Mutating a minibinder against an HMA domain-containing protein

The target was an HMA domain-containing protein from Bacteroidota, possibly a single domain of it: MQTKQFQFKTNLNCGNCVSKVQNELDNAPNIQEWSVDTDNPEKILTVTADENAQETIETIVKSKGFLIEII

The starting design was an 87-residue minibinder: SYRAFLREADRILEEGRREAIRVDPEEEDLIRLVFPTGRDILLDMAGPDASPAEMRRALRDLREYVREAIRILRGEAARRRARAALQ

This is the structural model for those sequences.
């Protein structure tokens, strides 16, 4: 179970946006940590998770109505 | 006024949705989820009791939300087209 740091461009541009994904990201068993850089215009989501978690992260974010693209 | 704020918010979202579909029509189902989500976020930021400053801030954030969404869709559509052209 190797972990990796992922970075994504998103449109999570505010605290209310982040709160809508928070429970699903917090409850995902293969995600260790996550944060959103609200100071960056591209709203980078940084996730430490299992090395195979990319699709899980993208599915969670899209299911809550946001866009996401791996960097 | 709050009514004018809501009309402007709806205008921003409608124009953004149309542009998003034009940029990446293959993602129409996802686009139809993203823009109602933006409206919900706007209403959480500025309810009926919002000050004019709060309403202006909410509209600024909504414009950014829409702009970033379209930028992501445009990049994805461009990458998809480039891969198809290399086949």
């Amino acid at each position: 179970m190797q972990t990796k740091q992922f970075q994504f461009k998103t449109n999570l541009n505010c605290g209310n946006c982040v709160s809508k994904v928070q429970n699903e990201l917090d409850n995902a068993p293969n995600i260790q940590e996550w944060s959103v850089d609200t100071d960056n215009p591209e709203k980078i989501l940084t996730v430490t998770a299992d090395e195979n978690a990319q699709e899980t992260i993208e599915t969670i974010v899209k299911s809550k109505g946001f866009l996401i693209e791996i960097i | 006024s709050y009514r004018a704020f809501l009309r402007e918010a709806d205008r921003i979202l409608e124009e953004g949705r149309r542009e998003a579909i034009r940029v990446d029509p293959e993602e129409e189902d996802l686009i139809r989820l993203v823009f109602p989500t933006g409206r919900d976020i706007l209403l959480d930021m500025a309810g009926p009791d919002a000050s004019p400053a709060e309403m202006r801030r909410a509209l600024r954030d909504l414009r950014e939300y829409v702009r970033e969404a379209i930028r992501i869709l445009r990049g994805e559509a461009a990458r998809r087209r480039a891969r198809a052209a290399l086949q």

The site centred on the target's Gly65–Phe66–Leu67 loop, flanked by helical Lys62 and the Ile68–Ile70 strand, and extended to the Asn11–Cys14 and Pro41–Lys43 loops. The binder covered it with its second and third helices. All structures and binding outcomes here were predicted by computer, and none was measured.

The first variant, p.Leu30Gln in the binder's second helix, had much higher predicted affinity than the start. Leucine had rested against the target's Lys62 and Leu67, whereas glutamine kept the Lys62 contact and hydrogen-bonded to the backbones of Lys62 and Phe66. Those bonds probably outweighed the loss of some packing on target Gly65. This became the current lead.

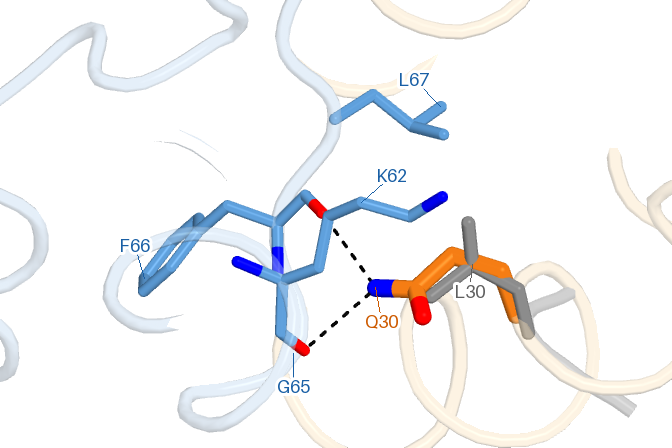
The p.Leu30Gln site, with the old side chain gray, the new one orange, and target Lys62, Gly65, Phe66 and Leu67 blue. In every panel, a dashed line is a polar contact in that particular model; the description keeps to bonds found in a majority of the models.

One turn along, p.Leu33Gln was predicted to be very damaging. Leucine had only grazed target Lys62 and Gly65, but glutamine made no stable contact, and binder Gln30 lost both backbone bonds. Leu33 may have helped hold its neighbour in place.

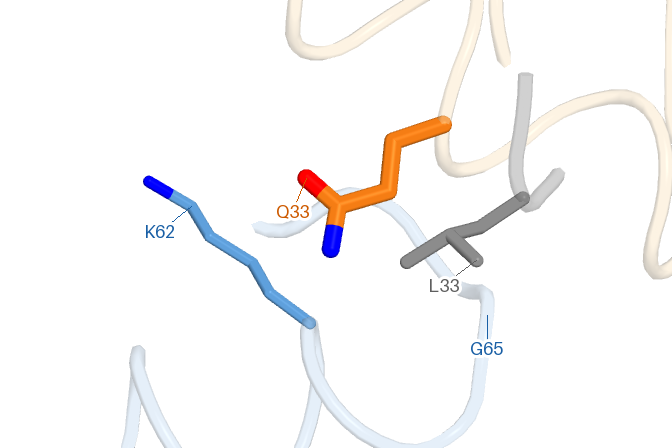
Mutation p.Leu33Gln beside target Lys62 and Gly65.

With p.Gln30Tyr, predicted affinity fell far below that of the current lead. Tyrosine lay against target Lys62 and Leu67 and kept the bond to the Phe66 backbone, but not to that of Lys62. An amide seemed better shaped to bridge the two.

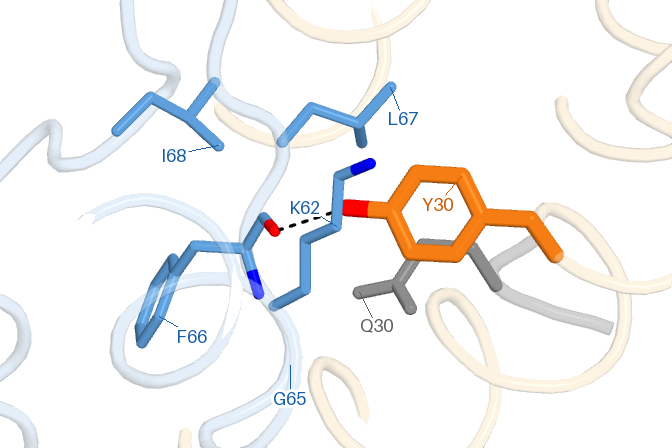
Mutation p.Gln30Tyr with target Lys62, Phe66 and Leu67.

In the third helix, p.Tyr65Thr lowered predicted affinity sharply. Tyrosine had spanned the target's Asn11, Asn13, Cys17 and Phe66, presumably beyond a threonine's reach, although the variant could not be placed reliably on the target.

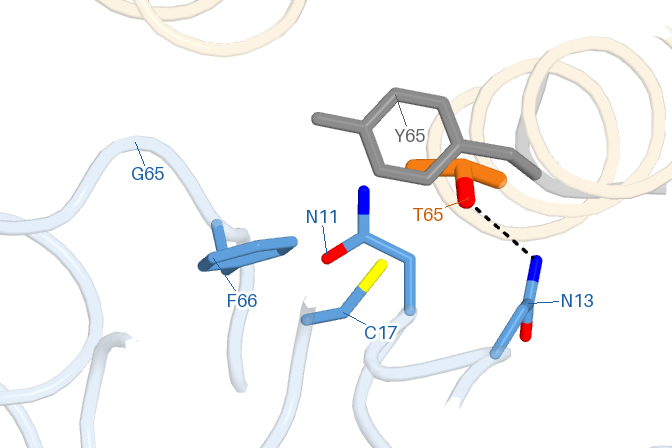
Mutation p.Tyr65Thr with target Asn11, Asn13, Cys17 and Phe66.

At the same position, p.Tyr65Arg was predicted to be severely damaging. Arginine merely brushed target Asn13, and binder Thr37 and Ile41 also lost contacts. A long, charged chain apparently could not stand in for a ring.

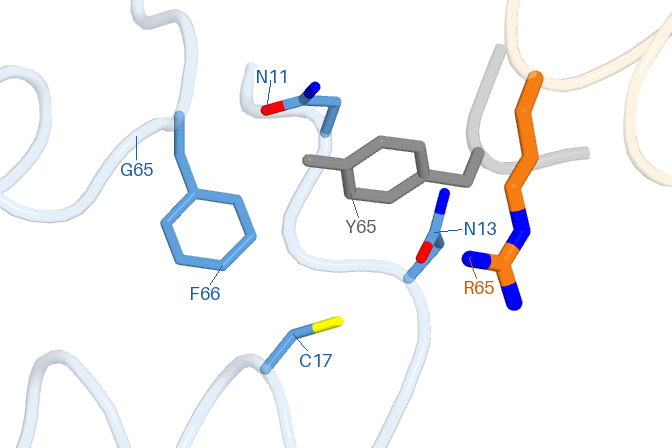
Mutation p.Tyr65Arg among target Asn11, Asn13, Cys17 and Phe66.

The p.Ala69Ile variant had much lower predicted affinity. Alanine had sat at the edge of contact with target Asn11 and Leu67. Isoleucine reached Leu67, but binder Tyr65 lost some packing and Asp61 its backbone bond to target Asn13, suggesting that the bulk displaced the helix.

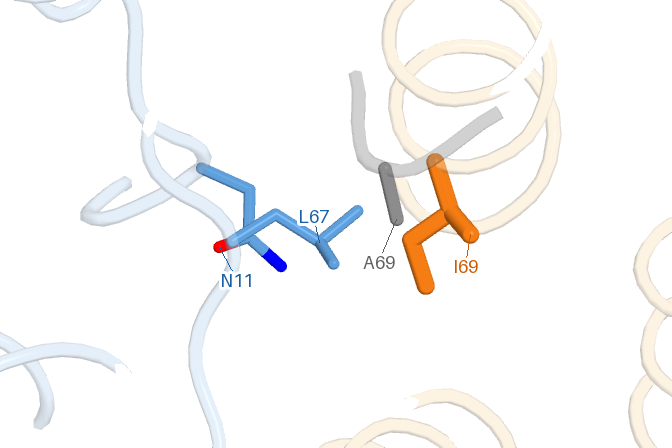
Mutation p.Ala69Ile beside target Asn11 and Leu67.

In the loop before the second helix, p.Glu27Pro was predicted to be highly damaging. Glutamate had scarcely met target Lys62, and the variant had no dependable placement, so contacts did not explain the result. Proline may have distorted the loop.

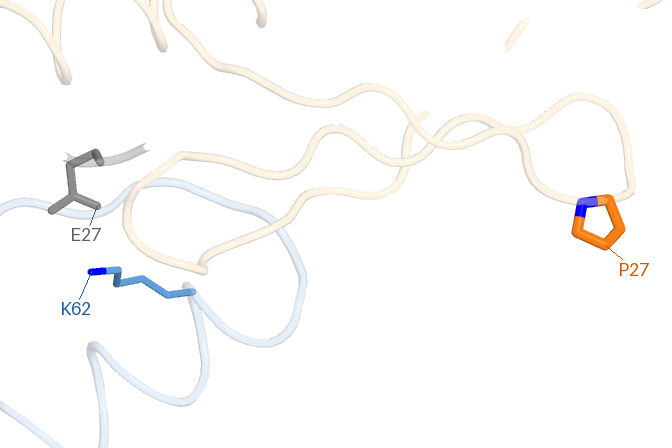
Mutation p.Glu27Pro, laid onto the earlier pose, near target Lys62.

Predicted affinity dropped steeply with p.Thr37Asn in the second helix. Threonine had fitted against target Gly65 and Phe66, and asparagine left the binding mode uncertain. That nonpolar patch plausibly suited threonine's methyl group better than an amide.

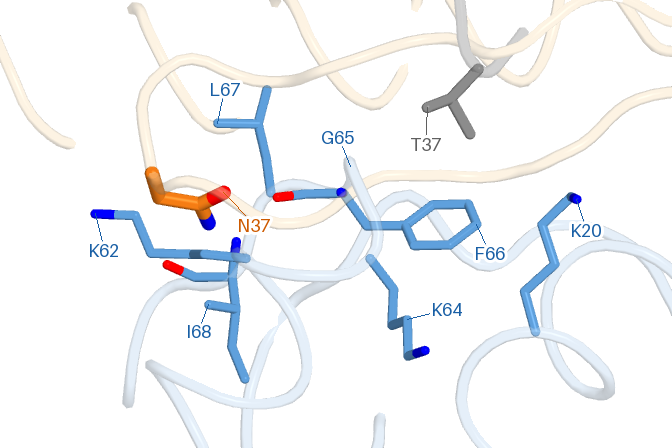
Mutation p.Thr37Asn, laid onto the earlier pose, near target Gly65 and Phe66.

The p.Tyr65Ser variant came out far lower in predicted affinity. Serine hydrogen-bonded to target Asn13 and the Asn11 backbone but gave up the ring's packing on Cys17 and Phe66. Here, new polar bonds seemed a poor exchange for buried surface.

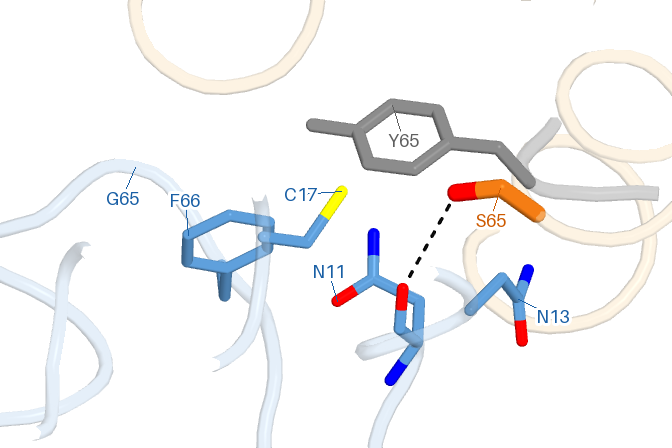
Mutation p.Tyr65Ser with target Asn11, Asn13, Cys17 and Phe66.

Further along the third helix, p.Glu76Trp was predicted to be strongly damaging. Glutamate had only skimmed target Ile68, while tryptophan covered Lys9, Leu67, Ile68 and Glu69. However, the binder shifted, and its Gln30 traded both backbone bonds for one to target Ile68, perhaps the price of accommodating the indole.

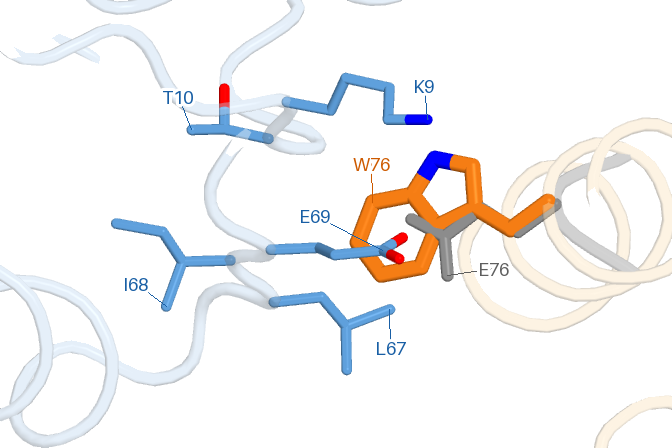
Mutation p.Glu76Trp, with the old binder laid onto the new pose, near target Lys9 and Leu67–Glu69.

Predicted affinity was lower with p.Leu73Met. Both side chains met target Leu67, and although other contacts formed, binder Val34 came away from target Phe66. The contacts gave no clear cause, but methionine's flexibility may have carried a cost.

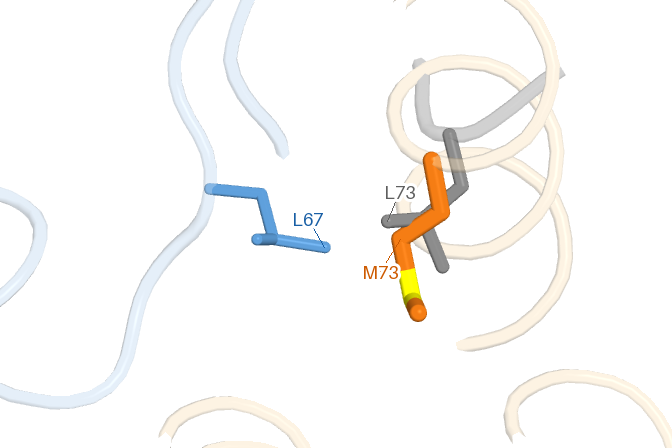
Mutation p.Leu73Met beside target Leu67.

The p.Glu64Val mutation was predicted to be tolerated. A salt bridge to target Lys43 gave way to packing on Asn13, apparently an even trade. The current lead still carried p.Leu30Gln alone.

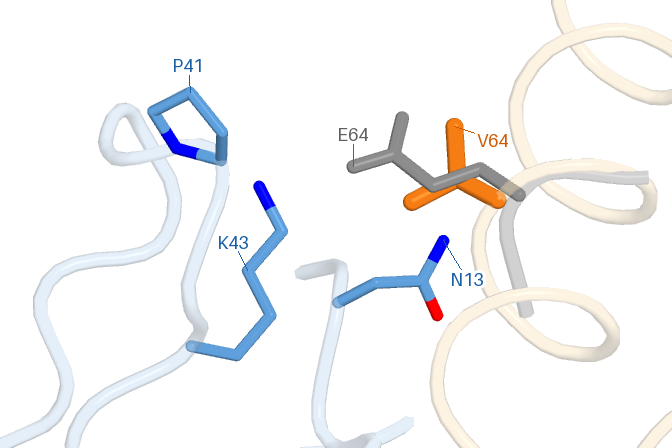
Mutation p.Glu64Val with target Asn13, Pro41 and Lys43.

With p.Glu76Tyr, predicted affinity was higher. Where glutamate had hardly engaged, tyrosine lay along target Leu67, Ile68 and Glu69 and hydrogen-bonded to the Ile68 backbone. It seemed to supply aromatic packing and a polar anchor without the shift seen with tryptophan. The mutation joined the current lead.

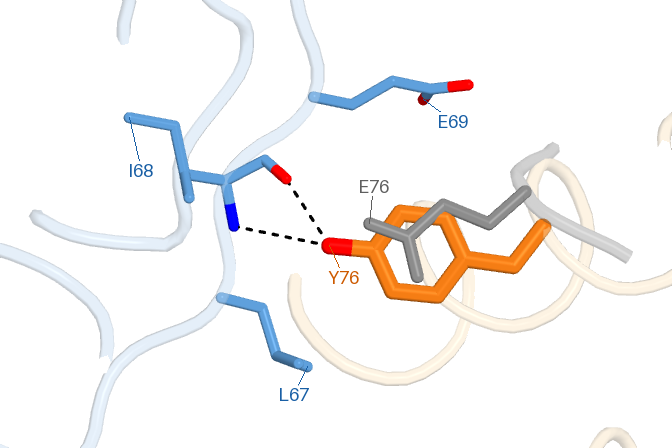
Mutation p.Glu76Tyr beside target Leu67, Ile68 and Glu69.

On that background, p.Tyr65Phe left predicted affinity about the same and was not kept. Phenylalanine held on to target Asn11 and Phe66, though not Asn13 or Cys17. Taken with threonine, arginine and serine, this suggested that the position needed the ring and could spare the hydroxyl.

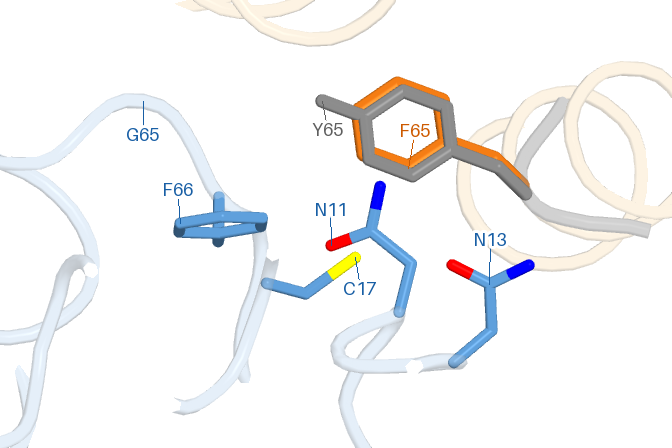
Mutation p.Tyr65Phe among target Asn11, Asn13, Cys17 and Phe66.

A turn away, p.Glu68Tyr was predicted to be advantageous. Glutamate had contacted only target Asn11. Tyrosine kept that contact, reached Pro41 and Lys43, and hydrogen-bonded to the Pro41 backbone, probably securing the helix to another loop. It was carried into the current lead.

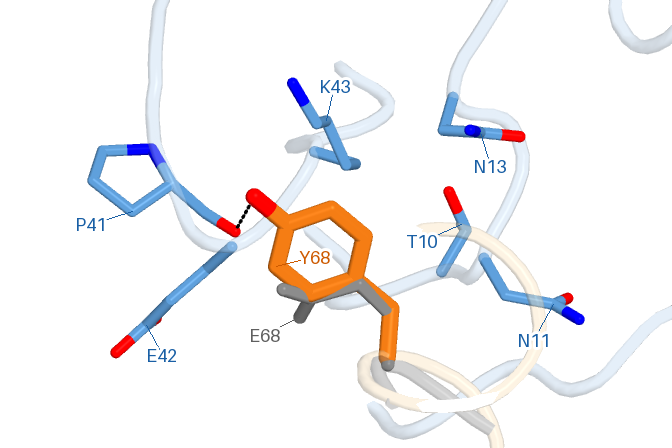
Mutation p.Glu68Tyr with target Asn11, Pro41 and Lys43.

The p.Tyr76Phe variant had far lower predicted affinity. The ring still lay on target Leu67, Ile68 and Glu69, but the bond to the Ile68 backbone vanished, as did one from binder Arg79 to the target's Ile70 backbone. Here the hydroxyl appeared to fasten the helix to the strand.

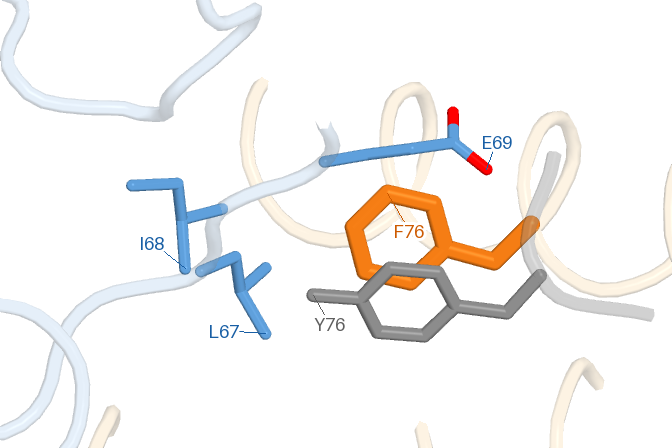
Mutation p.Tyr76Phe beside target Leu67, Ile68 and Glu69.

Earlier in the third helix, p.Asp61Met was predicted to be tolerated, but was not retained. The bond to target Asn13 survived, being made by the binder's backbone, and added packing on target Cys14 brought no evident benefit.

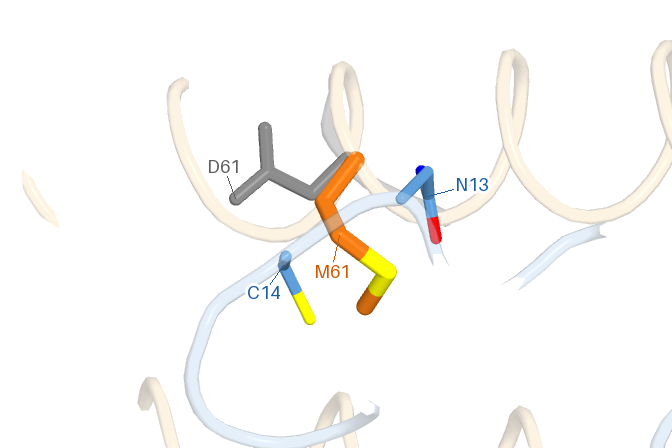
Mutation p.Asp61Met with target Asn13 and Cys14.

Predicted affinity was essentially unchanged by p.Tyr68Asn, and the current lead stood. Asparagine lost the packing on target Pro41 and Lys43 but kept the Asn11 contact and the Pro41 backbone bond. That bond may have mattered more than the ring, although a new salt bridge from binder Glu27 to target Lys62 could have compensated.

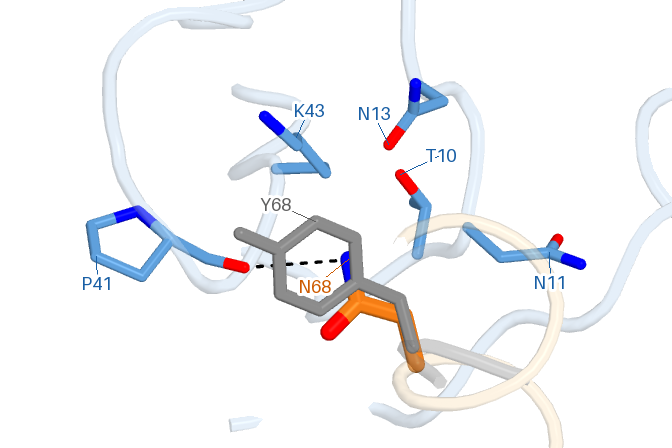
Mutation p.Tyr68Asn with target Asn11, Pro41 and Lys43.

The best design combined p.Leu30Gln, p.Glu68Tyr and p.Glu76Tyr, with a confidently modelled interface and much higher predicted affinity than the start: SYRAFLREADRILEEGRREAIRVDPEEEDQIRLVFPTGRDILLDMAGPDASPAEMRRALRDLREYVRYAIRILRGYAARRRARAALQ

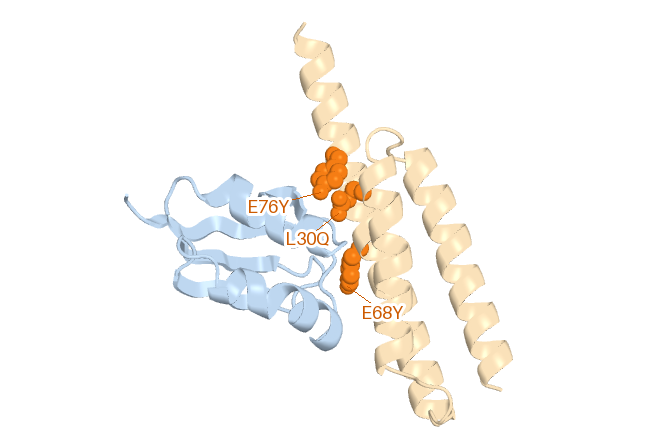
The final complex, with the target pale blue, the binder pale orange and the mutated side chains as orange spheres.

Overall, the predictions favored a binder that packed around the target's Phe66 and Leu67 and hydrogen-bonded to exposed backbone nearby. On the binder, that meant glutamine at 30 to bridge target Lys62 and Phe66, tyrosine at 76 to reach target Ile68, and tyrosine or asparagine at 68 to reach target Pro41. The packing called for tyrosine or phenylalanine at binder position 65, supported by Thr37, Leu33, Leu73 and a small Ala69, while positions 61 and 64 each accepted a hydrophobic replacement. The predictions disfavored small or charged residues at 65, extra bulk at 69, amides at 33 or 37, proline at 27, methionine at 73, tyrosine at 30, and rings at 76 that lacked the hydroxyl.